A glutamine on a helix lay at the centre of the chosen site, with a phenylalanine and several aliphatic residues nearby. The target was a STAS domain-containing protein from Thiomicrospira, possibly represented by just one domain, and the binder was a nanobody. Every structure and every verdict on binding here was computed from a modelled interface, and none was measured.

Target sequence: MSSQVTLPENLTIHHINDHFAELKQSILSENENLVFDAGQIDSIDTSGLQMLLALVENLKSREVSFNWQNVNSTLKDNALNIGLVSQLQLQ

Starting nanobody: QVQLQESGGGLVQAGGSLRLSCAASGSLSNVFNSGWYRQAPGKQREFVAISSSERTEYAGSVKGRFTISRDNAKNTVYLQMNSLEPEDTAVYYCNVLDEEGLYWGQGTQVTVSA

Here is the predicted structure of the unmutated complex.
Amino acid sequence: MSSQVTLPENLTIHHINDHFAELKQSILSENENLVFDAGQIDSIDTSGLQMLLALVENLKSREVSFNWQNVNSTLKDNALNIGLVSQLQLQ
Amino acid sequence: QVQLQESGGGLVQAGGSLRLSCAASGSLSNVFNSGWYRQAPGKQREFVAISSSERTEYAGSVKGRFTISRDNAKNTVYLQMNSLEPEDTAVYYCNVLDEEGLYWGQGTQVTVSA
Repeated sequence: MSSQVTLPENLTIHHINDHFAELKQSILSENENLVFDAGQIDSIDTSGLQMLLALVENLKSREVSFNWQNVNSTLKDNALNIGLVSQLQLQ
Repeated sequence: QVQLQESGGGLVQAGGSLRLSCAASGSLSNVFNSGWYRQAPGKQREFVAISSSERTEYAGSVKGRFTISRDNAKNTVYLQMNSLEPEDTAVYYCNVLDEEGLYWGQGTQVTVSA
């Protein structure tokens, strides 16, 4: 059974520290499968991408499967610009 | 509050090398990842390198020339820059994401003369 984590609209430097604790807590409760819903993302910068990398690496270290839904060009293009598409599994 | 400070910048001739350091002024919690970015005059800040427990990635323009590393005992992140080119001229910034959040440094100037 998959659980869904909806990412917030603004994943930027002025918002990231407000979101990081909540998102960490959401993924720590999952032991099997998780789906990131990226449909709400309106803006993301390098701090947001570094946060996503930390979340994804936590899931991998606990062998929790994850995938993405509603990936938009904002997320994908920014991940490509800093070389994180493969690490985030956004292919 | 943890503060990051870059050092090791300066003026160097093309083909030369520099090693940048990024030191924390306080205690870092569990560090998840760290990165280096740069901003040339009139340009947006661009990605240079990132290091996590699982992977290291580099911008295509620096791959093979730059190496990011970390000394956990000193809470210091490094960027070894070899074969420098004039196009590498920029202010270089480090950041660190730890258990408490994301921290940025103040930047160090790197100038590569032809």

Residues are numbered sequentially along each chain, without an antibody numbering scheme. The central glutamine, target Q50, was hydrogen bonded by binder N33, Y37 and N95. Binder F32 and L97 rested on target F20, while the CDR2 loop reached toward target E57 and Q87. Both chains had a glutamate at position 57.

Each variant was made from the best design so far, the incumbent, and compared with it. All substitutions were in the binder, and the starting nanobody was the first incumbent.

## Variant 1: I50, R55 and L102

The first variant combined I50→N and R55→T in CDR2 with L102→R in CDR3. I50 had packed against target Q50, L53 and L84, and R55 against Q87. L102 had touched target S47 and hydrogen bonded to N17 through its backbone.

The set amounted to a large downgrade in predicted binding, and no reliable pose emerged. Replacing two hydrophobic residues with polar ones may have cost packing, but the three effects could not be separated.

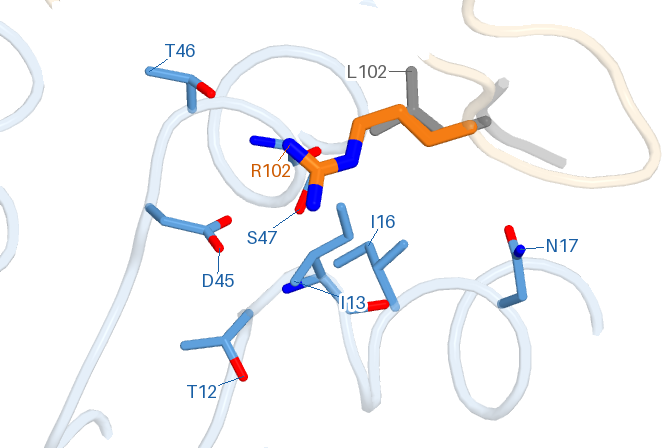
L102→R is laid onto the earlier pose near target I16, N17 and S47, with the old side chain gray, the new one orange and target residues blue. Here and below, any dashes link polar atoms that lie close in one sampled model; the text counts only contacts that most of the models share.

## Variant 2: N33 and L102

Here L102→R was paired with N33→S in CDR1. N33 had packed on target Q50 and hydrogen bonded to both its side chain and its backbone.

Given these substitutions, the binder was likely to bind much worse, and it could not be placed with confidence. Serine is shorter than asparagine and perhaps could not bridge the same partners, although the arginine was equally suspect.

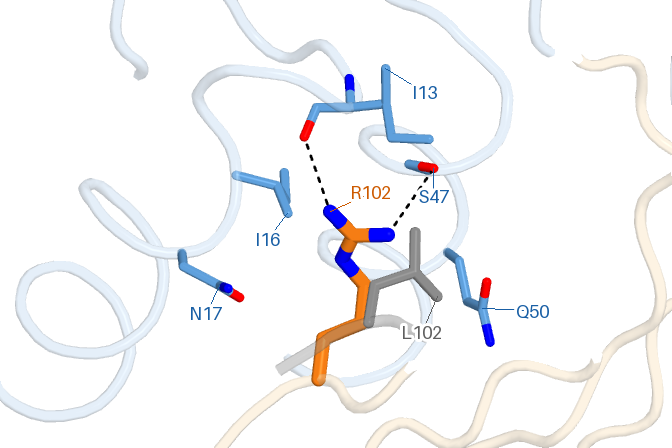
L102→R is shown with target I13, I16, N17, S47 and Q50.

## Variant 3: N33, S52 and E100

N33→Y changed the same partner of target Q50, alongside S52→A in CDR2 and E100→D in CDR3. S52 had hydrogen bonded to target E57, and E100 had only grazed N17.

With these in place, the binder appeared to fall far short of the incumbent, and its modelled position was uncertain. Alanine has no hydroxyl to offer a glutamate, and tyrosine is much larger than asparagine, so two polar contacts may have failed together.

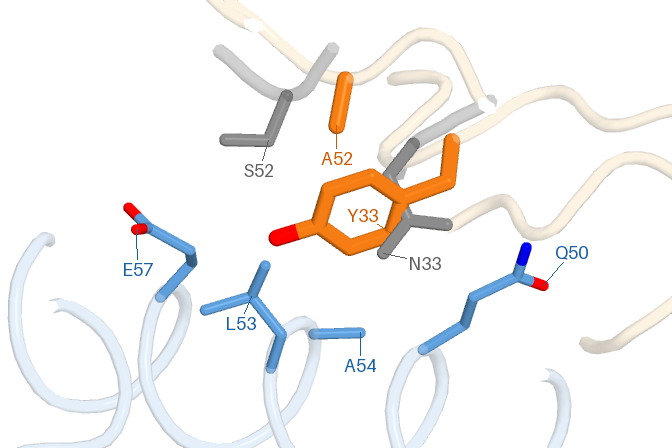
N33→Y and S52→A are shown with target Q50, L53, A54 and E57.

## Variant 4: N33 and S53

N33→I put a branched hydrocarbon where an amide had bonded to target Q50. It came with S53→N, at a CDR2 position that lightly touched target E57.

Once these were introduced, binding was predicted to weaken sharply, and no dependable complex was found. Isoleucine cannot make side-chain hydrogen bonds and S53 had little contact to lose, which made position 33 the likelier cause.

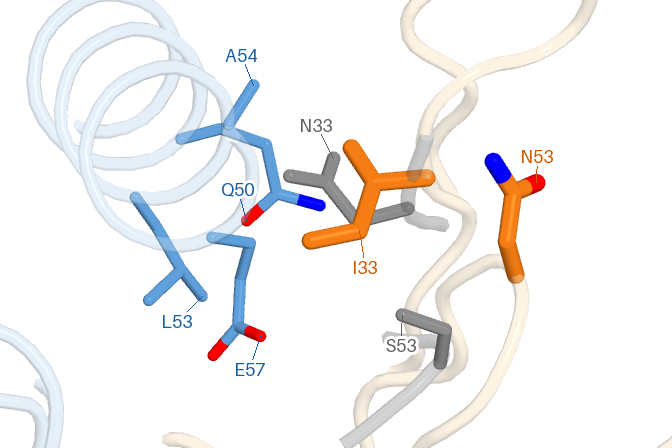
N33→I and S53→N are shown with target Q50, L53, A54 and E57.

## Variant 5: E57 and L97

E57→N shortened the binder's CDR2 glutamate, which had packed against and hydrogen bonded to target Q87. L97→R replaced the CDR3 leucine lying on target F20.

Relative to the incumbent, the pair made the predicted interaction much weaker, leaving the pose unresolved. One plausible cost was that of burying a long, charged side chain in a hydrophobic spot.

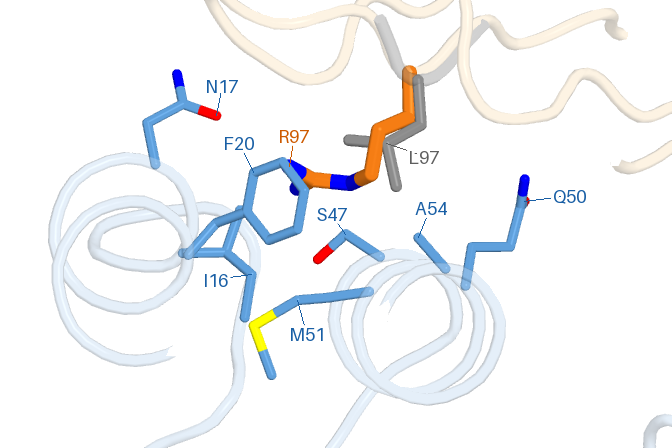
L97→R is shown with target F20, Q50, M51 and A54.

## Variant 6: G35 and N95

G35→L added a side chain to a CDR1 position that just brushed target Q50. N95→S shortened a CDR3 residue hydrogen bonded to the same glutamine.

Against the incumbent, this variant was probably the weaker binder by a wide margin. L35 packed on target T46 and Q50, but S95 scarcely reached Q50 and the binder shifted. Despite fresh contacts elsewhere, F32 left target F20 and A54, and N33 lost its bond to the Q50 backbone. The added packing apparently did not repay the disturbance around the glutamine.

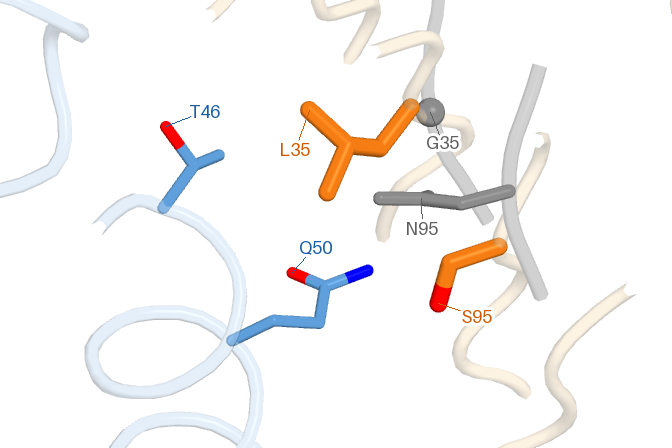
G35→L and N95→S are shown with target T46 and Q50.

## Variant 7: I50, S53 and L97

This variant carried I50→P, S53→T and L97→D. I50 had covered target Q50, L53 and L84, S53 had skimmed target E57, and L97 had rested on F20.

The combination counted as a severe downgrade in predicted binding and gave no trustworthy pose. Proline could have distorted the strand bearing residue 50, and aspartate is a poor partner for the face of an aromatic ring.

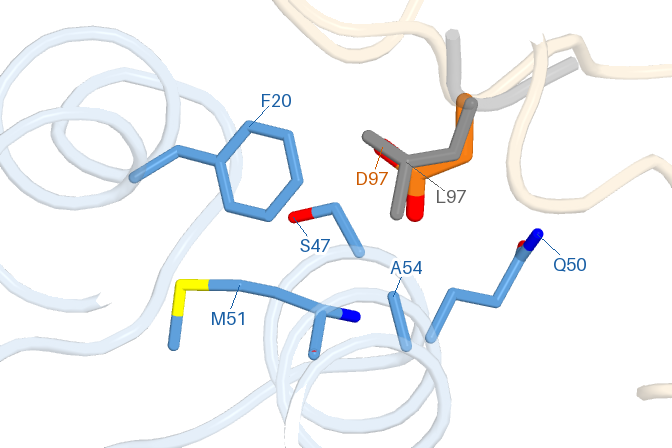
L97→D is laid onto the earlier pose beside target F20, Q50, M51 and A54.

## Variant 8: N33, L97 and E99

N33→R and L97→K placed positive charges at the contacts with target Q50 and F20. E99→D shortened a CDR3 residue that had met target K24 through a salt bridge and a backbone hydrogen bond.

A binder given all three was expected to bind far worse, and it found no convincing placement. Charge at position 97 had again accompanied a large loss, though never as the sole change.

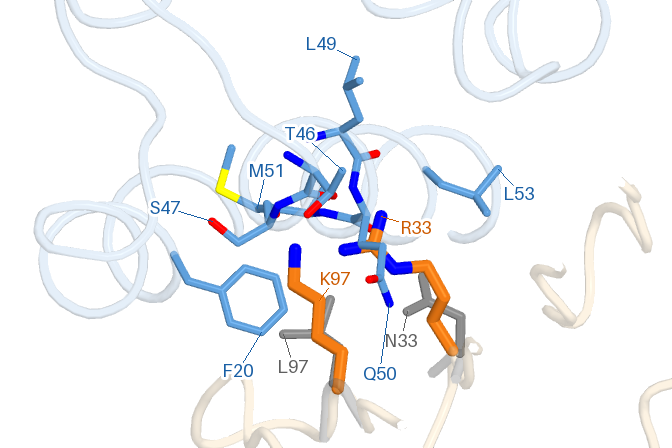
N33→R and L97→K are laid onto the earlier pose near target F20, Q50, M51 and L53.

## Variant 9: N33 and E57

N33→Y and binder E57→F put aromatic rings in place of side chains that had hydrogen bonded to target Q50 and Q87, respectively.

So equipped, the binder appeared to trail the incumbent badly, with no secure modelled pose. Neither ring could be expected to reproduce the original bonds, and tyrosine may also have crowded the target helix.

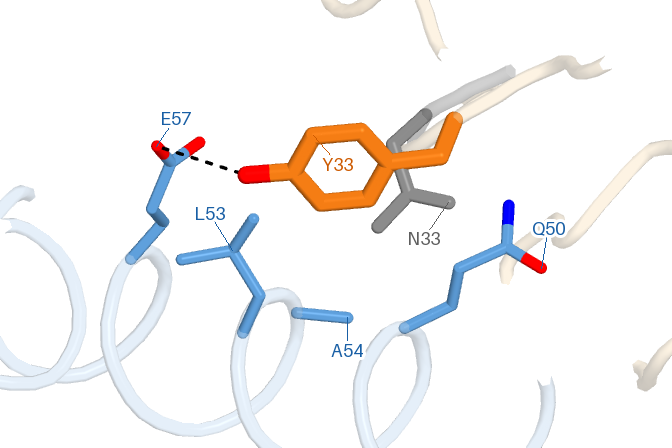
N33→Y is shown with target Q50, L53, A54 and E57.

## Variant 10: N33 and L102

N33→H offered target Q50 a different polar group. L102→S trimmed the leucine that had lain beside target N17 and S47.

With these introduced, predicted binding fell steeply and the docking was uncertain. Histidine can donate and accept hydrogen bonds, but its geometry differs from an amide's. The small serine may also have given up useful packing.

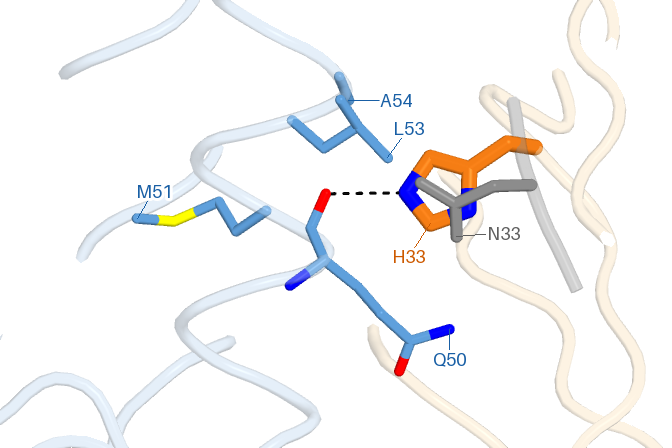
N33→H is shown with target Q50, M51, L53 and A54.

## Variant 11: S34 and S53

S34→N in CDR1 and S53→D in CDR2 altered two serines that had made only glancing contact with target Q50 and E57, respectively.

They left the predicted interaction neither stronger nor weaker, and the incumbent stayed. N34 still only brushed Q50, and D53 had no persistent partner. Both positions seemed peripheral enough to absorb these changes.

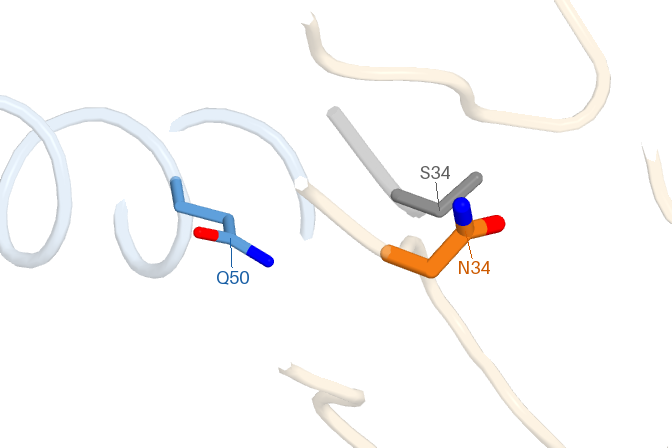
S34→N is shown with target Q50.

## Variant 12: N33 and S34

N33→D and S34→D put adjacent acids at target Q50, which N33 had hydrogen bonded and S34 had grazed.

This variant was probably a far weaker binder than the incumbent, and its pose could not be established. Aspartate has nearly the shape of asparagine but lacks its hydrogen-bond donor, so shape alone may not have sufficed. Burying neighbouring negative charges could have added to the cost.

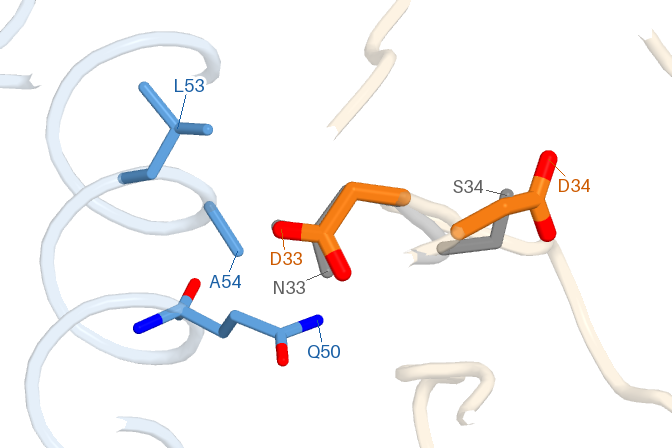
N33→D and S34→D are laid onto the earlier pose near target Q50, L53 and A54.

## Variant 13: N33 and R55

N33→R lengthened the residue bonded to target Q50, and R55→I replaced the arginine lying against target Q87.

The pair was a major downgrade in predicted binding, without a credible pose. Every replacement of N33, whether small, large, nonpolar or charged, had now accompanied such a result. None was tested alone, but together they suggested a close requirement for asparagine.

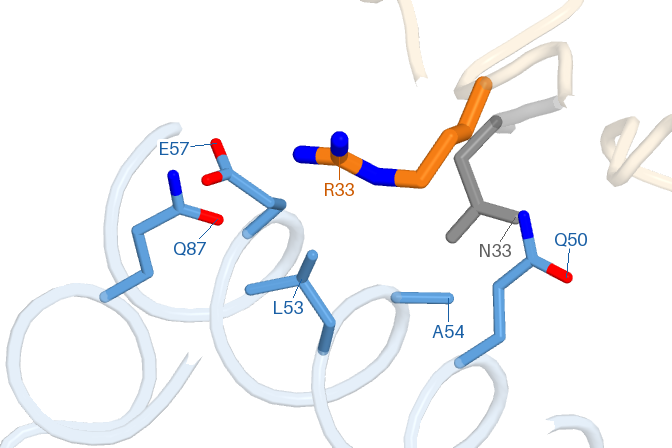
N33→R is shown with target Q50, L53, A54, E57 and Q87.

## Variant 14: G35, E57 and D98

G35→T and binder E57→R were joined by D98→L in CDR3. G35 and D98 had lightly touched target Q50 and F20, respectively, while the glutamate had bonded to Q87.

Given these changes, the binder was likely to bind much worse. T35 held no steady contact, L98 still only grazed F20, and R57 lay against target K60, which is also positively charged. The binder moved, forming some new contacts but losing those of F32 with target A54, F47 with I82, and N33 with the Q50 backbone. The new position evidently fitted less well.

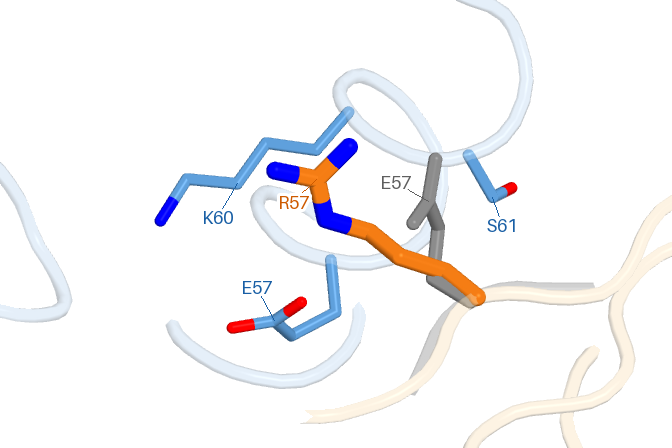
Binder E57→R is shown with target E57, K60 and S61, with the old binder laid onto the new pose.

## Variant 15: G35, E57 and L97

G35→H, binder E57→H and L97→A changed the light contact with target Q50, the hydrogen bond to Q87 and the packing on F20, respectively.

With these in place, the binder appeared to match the incumbent, which was retained. H35 packed against and hydrogen bonded to target T46 and Q50, and H57 lay on I82 and G83. A97 made only faint contacts, F32 moved off target F20, and N33 lost its bond to the Q50 backbone while gaining one to target E57. Gains and losses may have cancelled. Position 35 could evidently hold a large side chain, perhaps because this one supplied hydrogen bonds.

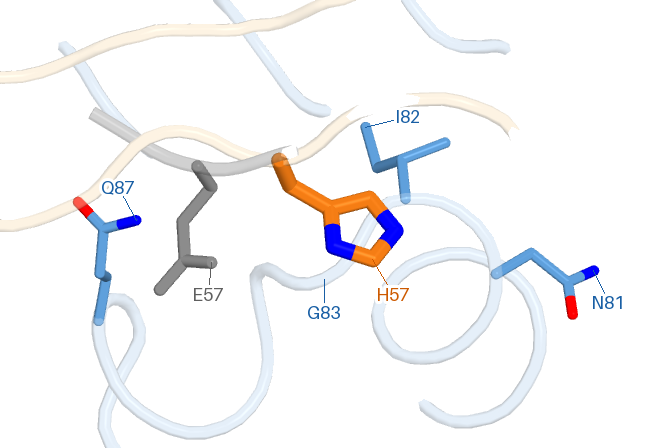
Binder E57→H is shown with target N81, I82, G83 and Q87.

## Variant 16: F32 and S53

F32→L replaced the CDR1 ring that had packed on target F20 and A54. S53→P replaced the serine at the fringe of target E57.

When these were introduced, predicted binding improved, and the variant became the incumbent. L32 kept both packing partners, P53 still only skimmed target E57, and binder R55 lost contact with Q87. The contacts did not explain the gain. Leucine may have fitted more comfortably, or proline may have stiffened CDR2.

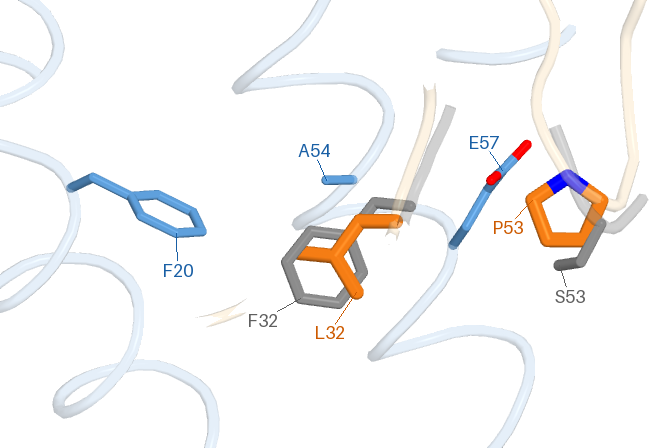
F32→L and S53→P are shown with target F20, A54 and E57.

## Variant 17: L97 and L102

L97→V and L102→W were added to the design carrying L32 and P53. There, L97 had rested on target F20, while L102 had packed on I16 and bonded to N17 through its backbone.

The pair made the predicted interaction stronger and was carried forward. V97 touched target F20 and A54. W102 kept the backbone bond and spread across target I16, N17, F20, S47, Q50 and M51. Binder L32 moved from F20 toward target E57 and N58, and S52 lost its hydrogen bond to target E57. The broad indole probably filled a surface that leucine had only partly covered, with the smaller valine perhaps making room.

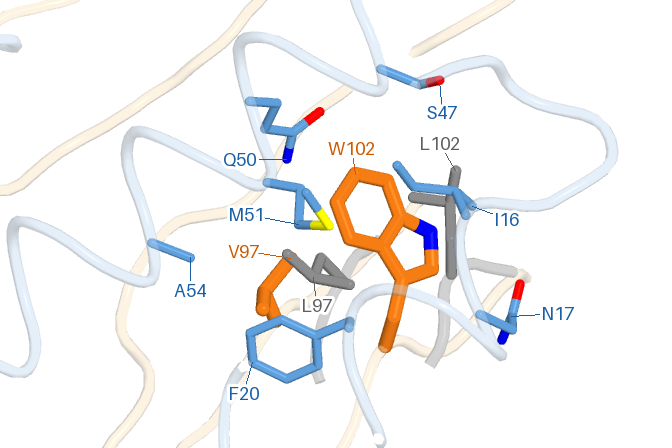
L102→W and L97→V are shown with target I16, N17, F20, S47, Q50, M51 and A54.

## Variant 18: E54 and E99

E54→R reversed a CDR2 charge that, in the incumbent, formed a salt bridge with target K60. E99→L replaced a residue that by then only brushed target K24 and N58.

Compared with the incumbent, this variant was probably the weaker binder, and it was set aside. R54 brought a positive charge close to K60, while L99 remained marginal and binder E100 gained a backbone hydrogen bond to K24. Turning an attraction into a repulsion was the likeliest cause.

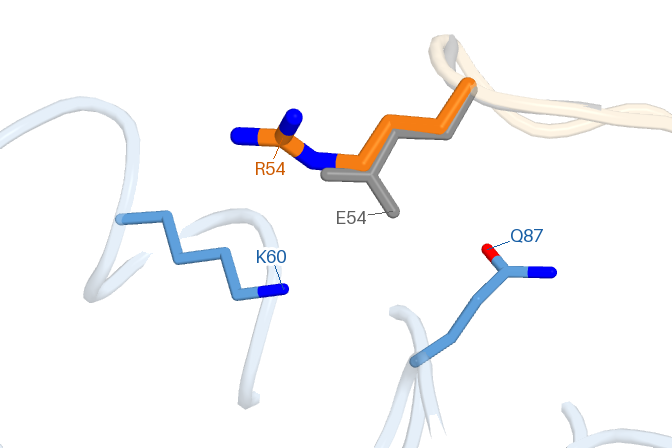
E54→R is shown with target K60 and Q87.

## Variant 19: R55, E57 and D98

R55→A, binder E57→T and D98→S exchanged three charged residues for small neutral ones. In the incumbent, R55 was again lying on target Q87, the glutamate packed on G83, and D98 grazed F20.

The set was an upgrade in predicted binding and was kept. A55 still touched Q87, T57 hydrogen bonded to the backbone of target I82, and S98 stayed peripheral. Binder S52 regained its bond to target E57, and E99 formed one with N58. Shorter side chains may have let CDR2 seat better, although no single substitution could be credited.

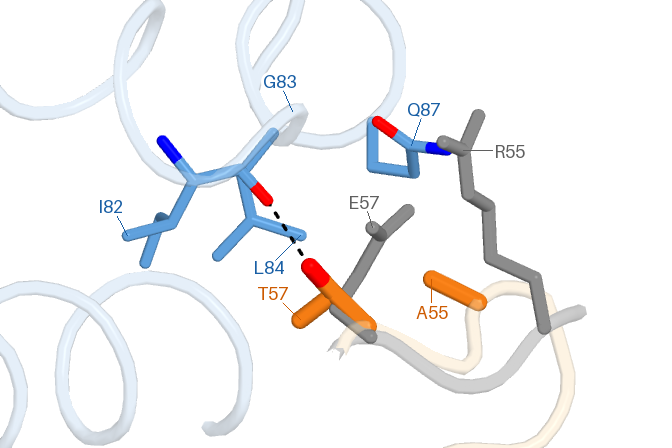
Binder E57→T and R55→A are shown with target I82, G83, L84 and Q87.

## The design and its target

Variant 19 was the best overall, combining F32→L, S53→P, R55→A, E57→T, L97→V, D98→S and L102→W. It was predicted to bind far better than the starting nanobody, with a confidently modelled interface.

Final nanobody: QVQLQESGGGLVQAGGSLRLSCAASGSLSNVLNSGWYRQAPGKQREFVAISSPEATTYAGSVKGRFTISRDNAKNTVYLQMNSLEPEDTAVYYCNVVSEEGWYWGQGTQVTVSA

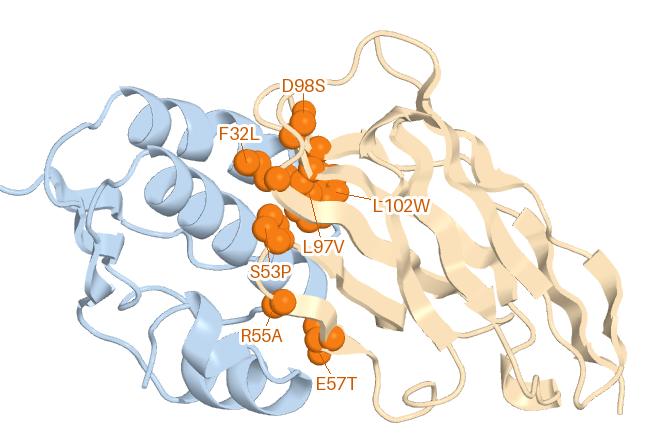
The final complex is shown with the target pale blue, the binder pale orange and the side chains that differ from the start as orange spheres.

The predictions favored keeping a polar core around target Q50, formed by binder N33, Y37 and N95, with I50 packed alongside. Beside it, they favored hydrophobic coverage: tryptophan at binder position 102 over target I16, F20 and M51, and compact aliphatic residues at 97 and 32 near F20 and A54. Framework R45, F47 and W104 completed the packing on target I13 and T46.

In CDR2, the favored arrangement was serine at 52 for target E57, an acid at 54 for K60, and small neutral residues at 55 and 57 near Q87 and the I82 backbone. Because substitutions always came in groups, these preferences remained inferences. The models argued most consistently against replacing N33 or putting a charge at 97, and more tentatively against removing the hydrophobic side chains at 50 and 102 or bringing a positive charge toward target K60.